The site on this bacterial histidine kinase poses a mixed chemical problem. Its strands present backbone groups that need hydrogen-bond partners, along with aromatic and charged side chains, while the neighbouring helices offer a hydrophobic patch. The binder, an antibody Fv, has to complement these surfaces together.

Target sequence: MKVSIEEISKEQEEEILIRCHEVDDNIHEIVNKLKSDPLIMLGYHHDIVHRIQLSDIYYFEAVDGKVFIYCKDSVYEVKQKLYELEELCKEMKYFRSSKSTVLNIAKISFIHPSISGRFEAVLDNGERIVISRQYVPVLKQMLGL

Starting Fv: VH: QVQLQESGPGLVKPSETLSLTCTVSGFSNSGYYDHWVRQAPGKGLEWLGVIFYDGIKQYNTPFTSRLTISVDTSKNQFSLKLSSVTAADTAVYYCARLDRNFQFHWGQGTLVTVSS VL: EIVLTQSPDFQSVTPKEKVTITCRASQSIWKFLHWYQQKPDQSPKLLIKHTTELVSGIPSRFSGSGSGTDFTLTINSLEAEDAATYYCQQFILGFITFGQGTKLEIK

The two are predicted to dock like this:
């Protein structure tokens, strides 16, 4: 499939044009992804649904078979599993920091070594999150180290 | 109000050990990162190393064989020792403390001259 | 080792003008680039953290931009008190590197 980009004048409306021989399930899936409302998640607190911007999330944590979203001052339960959230957020500069945690790099203030080959991320709210030894090589590769 | 003050000899002979202490006042003893930075006359800033609140240390690569950073939590002090000094180690030495809110607190700096 | 290269090394500027200082990293450092001001016989002072975040108490005429390897410090409407040396600094994985500095003088 050939992809091309054309700059247009400000007087013209921006568009996405898909040229295909037949509208099949692949084409429908592409269109559905383009129409998705990216950057919003649904989280639960006391059975109340909250709309959460992905950019406001600090990390996801799995605890006793449940998965939680941690924001600056609030915590919500989600129905997705941690690996599903990792996949959903891979374009948003999230990474798996341990078996139980997926961390938003945009919320990190700095990272430093810790004991036993671990690292520690200090978030911009002052919270400290352990990066397990198993995941340190992934972090280093993401940072080009 | 966190304040840092460097102290130590202003003159050190070549081949000897440069030793400085940073005294921190007005700050509780919780989760911070203590740095040494130097600046040779007319030159830019050069980071030497850090000691973490948990005792982990990182040194800038050129200094790994000569540098020791230590902490005395009971006195709220941290120290620098740089062995085998030469004239190239003449600089203003700054201590600095980084807190977990990404605020650096700098000392006023102290000149150390390496001369016979 | 991450190397930071600033440009220019020196700039003589007129008050009220806009000043731009650039910093280039030898590899991507994402947002982990910070800007310092140092006046003669003073310790460094943090102006901008994480590329764009203005530190509390710093005048709004200072701003930062960029990402990855290319970063810019901008001073809108220069004041006489802004004559100083400016350093970019990276802080990633516990290691710190400074740029070589940019000296700013008033004409």
């Amino acid at each position: 499939m050939k992809v091309s980009i054309e700059e247009i004048s400000k007087e013209q409306e921006e568009e996405i044009l898909i040229r295909c021989h037949e509208v099949d399930d692949n084409i429908h899936e592409i269109v559905n992804k383009l129409k998705s409302d990216p950057l919003i998640m649904l989280g639960y607190h006391h059975d109340i649904v909250h709309r959460i911007q992905l950019s406001d999330i600090y990390y996801f944590e799995a605890v006793d078979g449940k998965v939680f979203i941690y924001c600056k001052d609030s915590v919500y339960e989600v129905k997705q599993k941690l690996y599903e959230l990792e996949e959903l957020c891979k374009e948003m500069k999230y990474f798996r920091s341990s078996k139980s945690t997926v961390l938003n790099i945009a919320k990190i203030s700095f990272i430093h070594p810790s004991i036993s080959g671990r690292f520690e991320a200090v978030l911009d709210n002052g919270e400290r999150i352990v990066i397990s030894r198993q995941y340190v090589p992934v972090l280093k590769q993401m940072l080009g180290l | 109000q966190v304040q840092l003050q460097e102290s130590g000899p202003g003159l050190v002979k070549p081949s000897e050990t440069l030793s400085l202490t940073c005294t921190v006042s007005g700050f509780s003893n919780s989760g911070y990162y203590d740095h040494w930075v130097r600046q040779a006359p007319g030159k830019g800033l050069e980071w030497l190393g850090v000691i973490f609140y948990d005792g982990i240390k990182q040194y800038n690569t050129p200094f790994t064989s000569r540098l020791t950073i230590s902490v005395d939590t009971s006195k709220n002090q941290f120290s620098l020792k740089l062995s085998s000094v030469t004239a190239a180690d003449t600089a203003v030495y700054y201590c600095a403390r980084l807190d977990r809110n990404f605020q650096f607190h700098w000392g006023q700096g102290t000149l150390v001259t390496v001369s016979s | 080792e991450i190397v930071l290269t600033q440009s220019p090394d020196f700039q003589s500027v007129t008050p009220k003008e806009k000043v731009t200082i650039t910093c280039r990293a030898s590899q991507s450092i994402w947002k982990f680039l910070h800007w310092y001001q140092q006046k003669p016989d003073q310790s460094p002072k943090l102006l901008i953290k994480h590329t764009t975040e203005l530190v509390s108490g710093i005048p709004s005429r200072f701003s930062g931009s960029g990402s990855g390897t290319d970063f810019t410090l901008t001073i809108n409407s220069l004041e006489a008190e802004d004559a100083a040396t400016y350093y970019c600094q990276q802080f990633i994985l516990g290691f710190i590197t400074f740029g070589q500095g940019t000296k700013l003088e008033i004409k």

All structures here, and all judgments of whether a mutation strengthens, weakens or maintains binding, are computed rather than measured. Binder residues are labelled heavy or light, and numbering runs sequentially along each chain rather than following an antibody scheme. Each variant is made from, and compared with, the working design, meaning the best one so far.

## Variant 1: heavy Y33F

Heavy Y33F, in CDR-H1, is predicted to diminish binding greatly. The tyrosine rests against target F110 and H112 and hydrogen-bonds to target H112 and R128, all on the strands. Phenylalanine keeps the ring but lacks the hydroxyl, and the variant cannot be placed reliably on the target. The hydroxyl therefore seems important, though whether through those particular bonds is uncertain.

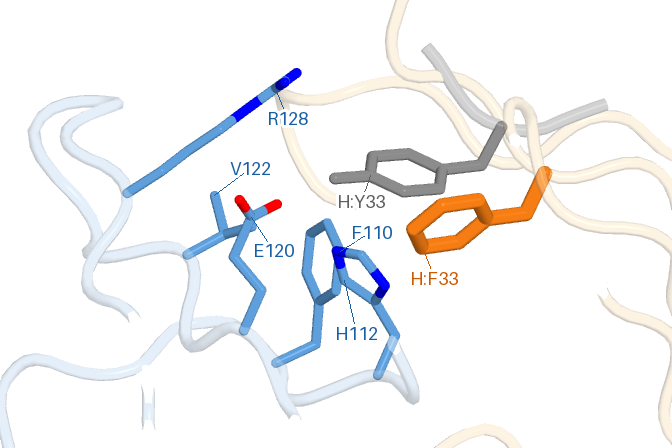
Heavy Y33F near target F110, H112 and R128, with the old side chain gray, the new one orange and target residues blue. The close-ups each come from a single predicted structure, whose polar contacts are dashed; the text goes by what most predictions agree on, which may be fewer bonds.

## Variant 2: heavy D99Y and F102Y, light G94T

With heavy D99Y and F102Y in CDR-H3 and light G94T in CDR-L3, predicted affinity decreases sharply. Originally, heavy D99 only grazes target F110, heavy F102 packs against it, and light G94 shares a backbone hydrogen bond with target I111. Every replacement adds bulk, so crowding is plausible, but no dependable structure emerges to show where.

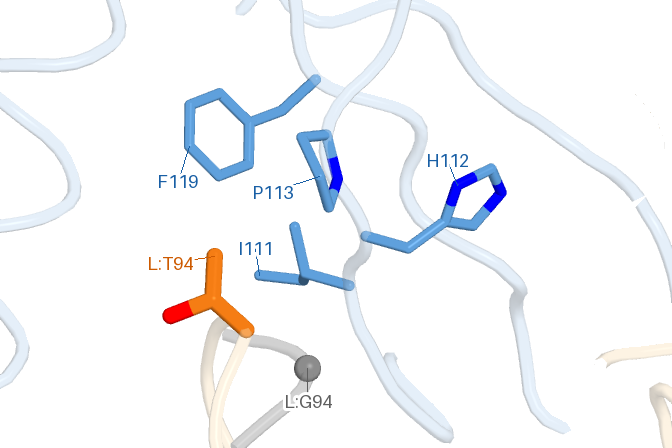
Light G94T beside target I111, H112, P113 and F119.

## Variant 3: heavy Y33N

Heavy Y33N brings a large decrease in predicted affinity. Asparagine hardly reaches target F110 and makes neither of tyrosine's hydrogen bonds. The backbone of heavy G31 also loses its bond to target R128, although some new packing appears elsewhere. Since neither a plain ring nor a short polar group substitutes, the position appears to need tyrosine's combination of reach and polarity.

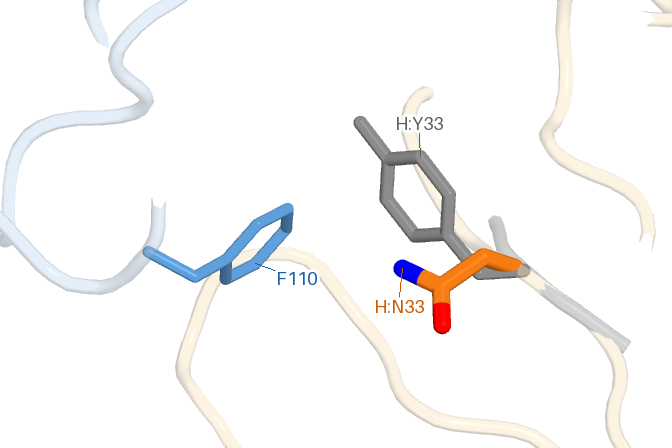
Heavy Y33N near target F110, with the old binder laid onto the new pose.

## Variant 4: light W30L, F32S and L93F

Combining light W30L, F32S and L93F is predicted to diminish binding severely. In CDR-L1, light W30 covers target K93, I105, M142 and L143, while light F32 lies against target I108 and S109. Light L93, in CDR-L3, nestles among target I111, F119, L143 and L145. The variant has no trustworthy pose. Removing two aromatic side chains may strip away packing, and the new ring may fit poorly, but these effects cannot be separated.

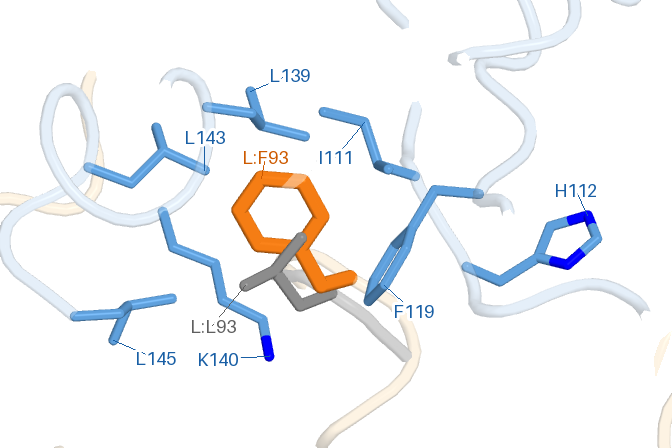
Light L93F among target I111, F119, L143 and L145, with the variant laid onto the earlier design's pose.

## Variant 5: heavy R100H, light L93W and G94P

Predicted affinity decreases steeply with heavy R100H, light L93W and light G94P. In the working design, heavy R100 contacts target G126 and R128, and both light residues pair their backbones with target I111. Proline has no amide hydrogen and restricts backbone shape, while tryptophan needs much more room than leucine. Either could upset the pairing, though the modelled complex is too uncertain to tell.

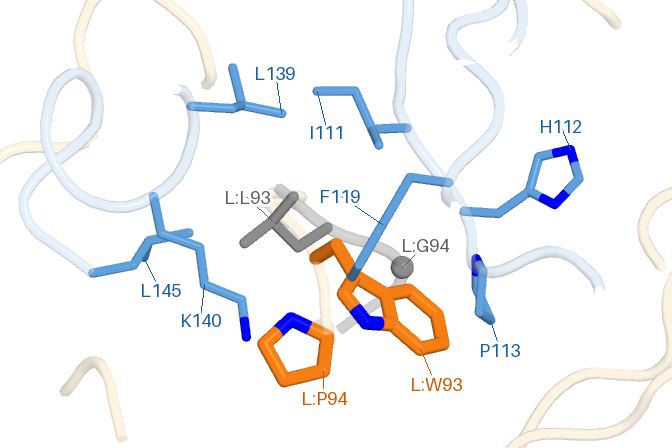
Light L93W and G94P near target I111, P113, F119 and L145.

## Variant 6: heavy N101R

Heavy N101R, in CDR-H3, is predicted to boost binding. Asparagine merely brushes target G126, whereas arginine lies against target N125 and hydrogen-bonds to its backbone. Neighbouring heavy R100 also gains contact with target V122. Arginine's length and hydrogen-bond donors probably let it engage a loop that asparagine scarcely reaches. This variant becomes the working design.

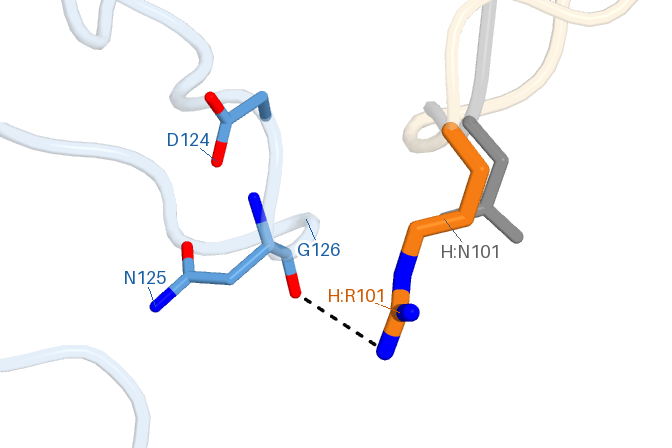
Heavy N101R beside target D124, N125 and G126.

## Variant 7: heavy G31E, light F91L and G94L

When heavy G31E joins light F91L and G94L, predicted affinity decreases. The glutamate forms a salt bridge with target R128 in place of glycine's backbone bond. Light L91 still meets target F110, and light L94 adds packing against target F110 and H112 while keeping its backbone bond. However, heavy Y33 loses its bond to target R128, and heavy Y53 lets go of target E120 and R128. The new contacts may cost more in disruption than they return.

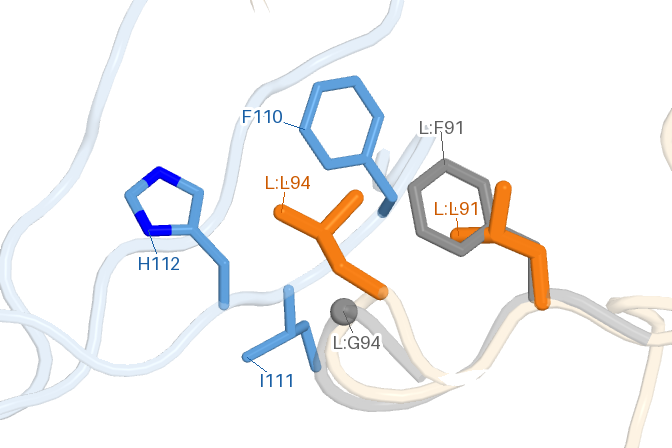
Light G94L and F91L near target F110, I111 and H112.

## Variant 8: heavy G31W and Y53E, light F32N

Heavy G31W and Y53E with light F32N are predicted to diminish binding greatly. The tryptophan spreads over target F110, V122 and R128. Heavy E53, in CDR-H2, gains a salt bridge to target R128 but gives up tyrosine's hydrogen bond to target E120. Light N32 retains little contact with target I108 and S109, and heavy R100 loses its bond to the target G126 backbone. An attractive charge pair apparently cannot offset the combined losses.

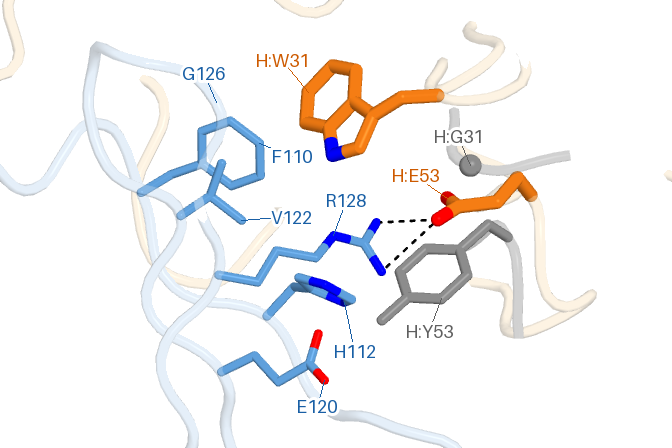
Heavy G31W and Y53E near target F110, E120, V122 and R128.

## Variant 9: light G94S

With light G94S alone, predicted affinity decreases. Serine makes no lasting target contact, and the backbone bonds from light positions 93 and 94 to target I111 both disappear. Heavy G31 and Y33 also lose their bonds to target R128. Glycine may allow a loop shape that seats the whole Fv well, although the leucine in variant 7 shows that a side chain need not break the backbone pairing.

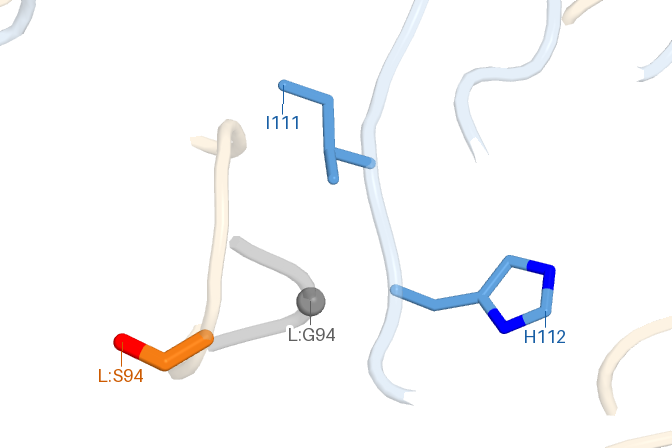
Light G94S beside target I111 and H112.

## Variant 10: heavy Y33I, light K31L and L93Y

A large decrease in predicted affinity follows heavy Y33I, light K31L and light L93Y. Isoleucine removes the ring and hydroxyl that engage target F110, H112 and R128. Leucine cannot reproduce the lysine side chain's hydrogen bonds to the backbone of target A106 and I108, and light Y93 brings a bulky, polar-tipped ring to a hydrophobic patch. No reliable pose results, and earlier variants suggest that losing heavy Y33 could be enough.

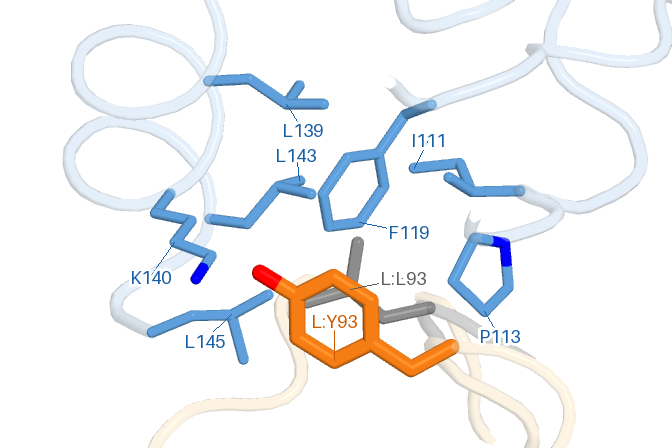
Light L93Y among target I111, F119, L143 and L145.

## Variant 11: heavy R100E, light W30M and F32S

Together, heavy R100E, light W30M and light F32S are predicted to diminish binding sharply. Heavy R100 sits close to the positive target R128, so glutamate might relieve repulsion. Yet the arginine also contacts target V122 and G126, and the light mutations remove aromatic surface from around target I105, I108 and L143. With no convincing model of the complex, the charge reversal cannot be judged separately.

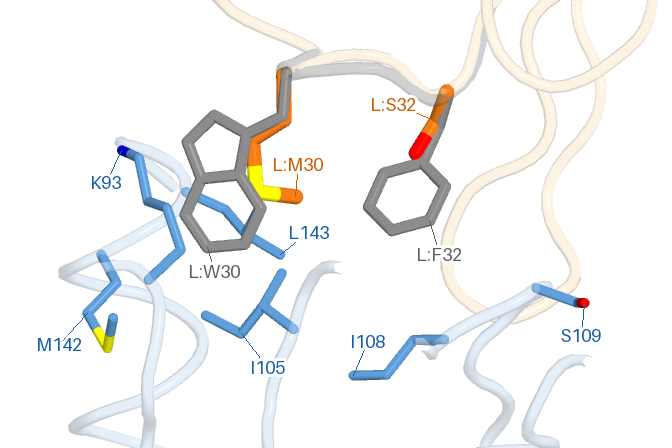
Light W30M and F32S near target I105, I108, M142 and L143, with the variant laid onto the earlier design's pose.

## Variant 12: heavy F52Y, I56V and R100P

Predicted affinity increases with heavy F52Y, I56V and R100P. In CDR-H2, heavy Y52 preserves the packing against target H112 and P113. Heavy V56 touches target P113, S114 and I115, where isoleucine met only S114, and heavy D54 gains a hydrogen bond to target S114. Proline keeps only the contact with target G126, but removes a positive charge beside target R128 and may stiffen CDR-H3. Any of these could contribute, and all three mutations join heavy N101R in the working design.

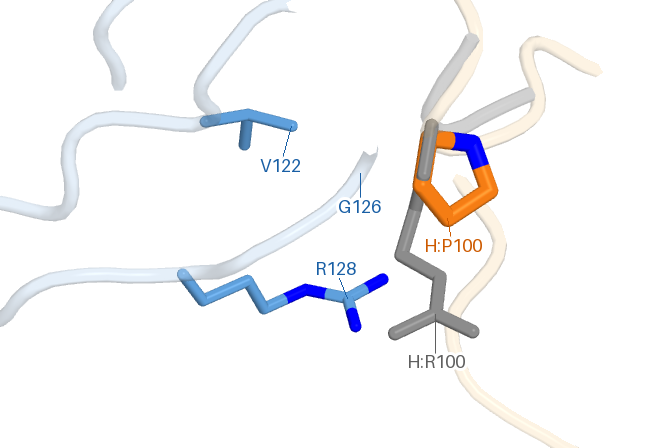
Heavy R100P near target V122, G126 and R128.

## Variant 13: heavy G31Y and D54T, light T52S

Heavy G31Y and D54T with light T52S leave predicted affinity essentially unchanged. The new tyrosine packs against target R128 and hydrogen-bonds to it, while heavy Y33 loses its bonds to target H112 and R128. Heavy T54 drops the bond to target S114, and light position 52 has no persistent target contact with either residue. Gains and losses seem to balance, and the mutations are not carried forward.

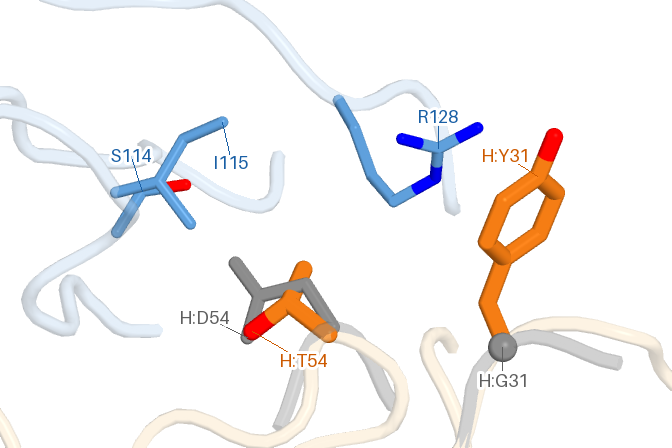
Heavy G31Y and D54T near target S114, I115 and R128.

## Variant 14: heavy G31Y

On its own, heavy G31Y is predicted to leave binding about the same. Tyrosine again engages target R128, while heavy Y33 loses both hydrogen bonds and heavy Y53 loses its packing against that arginine. This looks like an exchange of partners, and it suggests that the heavy Y33 bonds can be spared when another contact compensates. The working design keeps glycine.

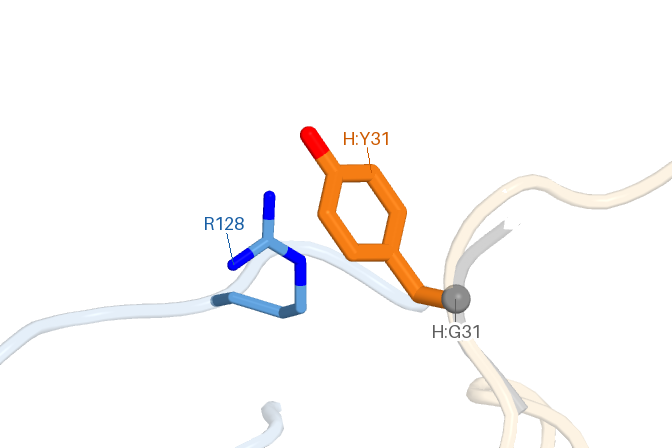
Heavy G31Y beside target R128.

## Variant 15: heavy N29S and D99N, light F91H

The combination of heavy N29S, heavy D99N and light F91H is predicted to diminish binding. Before and after, heavy position 29 has no stable target contact, heavy position 99 skims target F110, and light position 91 packs against it. These contacts do not explain the result. Histidine's polarity may suit target F110 less well, and elsewhere heavy D54, heavy V56 and light W30 lose interactions with target S114, I115 and K93, respectively.

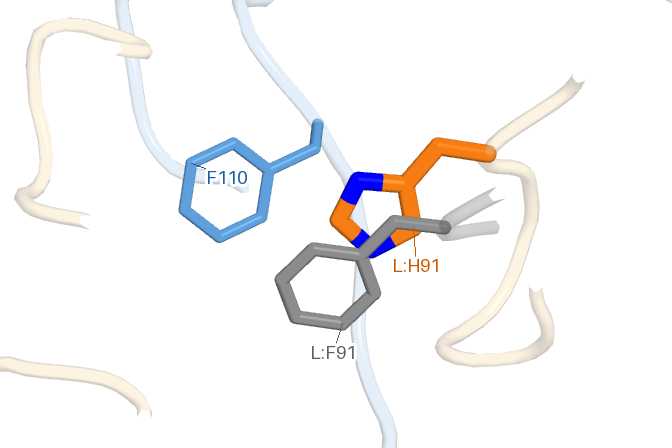
Light F91H beside target F110.

## Variant 16: heavy R101N, light K31S and F32Y

With heavy R101N, light K31S and light F32Y, predicted affinity decreases greatly. Returning to asparagine forfeits the bond to target N125, and serine loses lysine's bonds to target A106 and I108. Light Y32 makes only glancing contacts, and light L93 no longer pairs with the target I111 backbone. Shortening two long donors probably loosens both chains, though only the heavy position has been tested alone.

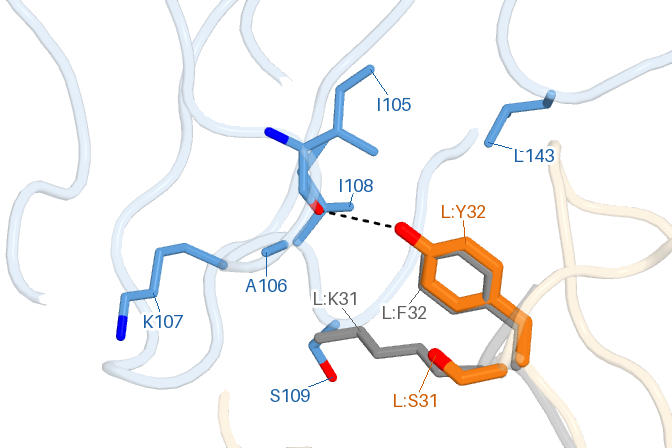
Light F32Y and K31S near target A106, I108, S109 and L143.

## The resulting design

The best design is variant 12, which carries heavy F52Y, I56V, R100P and N101R with an unchanged light chain. Its predicted affinity is far higher than that of the starting Fv, and its interface is modelled with confidence.

Final Fv: VH: QVQLQESGPGLVKPSETLSLTCTVSGFSNSGYYDHWVRQAPGKGLEWLGVIYYDGVKQYNTPFTSRLTISVDTSKNQFSLKLSSVTAADTAVYYCARLDPRFQFHWGQGTLVTVSS VL: EIVLTQSPDFQSVTPKEKVTITCRASQSIWKFLHWYQQKPDQSPKLLIKHTTELVSGIPSRFSGSGSGTDFTLTINSLEAEDAATYYCQQFILGFITFGQGTKLEIK

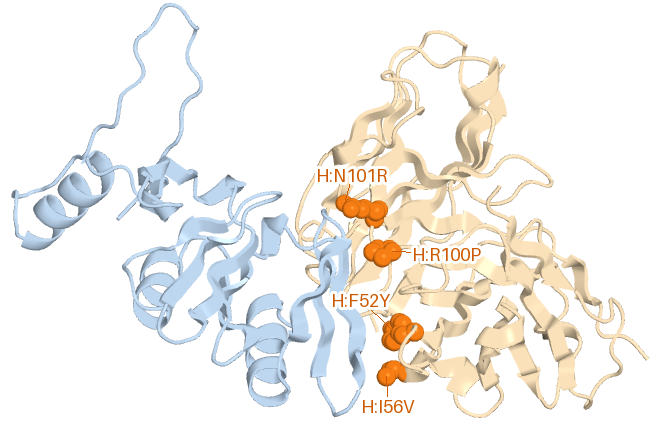
The whole final complex, with the target pale blue, the binder pale orange and side chains that differ from the start shown as orange spheres.

## What this target wants

On the strands, the predictions favor tyrosine at heavy 33, facing target F110, H112 and R128, with heavy L98, heavy F102 and light F91 supplying hydrophobic packing around target F110. They also favor glycine at light 94, whose backbone pairs with target I111 alongside light L93. Toward the helices, the preferred set is that leucine, aromatic light W30 and F32, and the long donor light K31, although this evidence comes only from combined mutations.

At the target loop around N125, the predictions favor arginine at heavy 101. Heavy Y52, V56 and P100 are favored as a group, covering target H112 to I115 and removing a like charge near target R128.

The predictions argue against replacing heavy Y33 or light G94 and, less directly, against shrinking the CDR-L1 side chains or placing large aromatics at light 93. Extra contacts with target R128 deserve caution, since here they come with the loss of existing interactions and no gain in predicted affinity.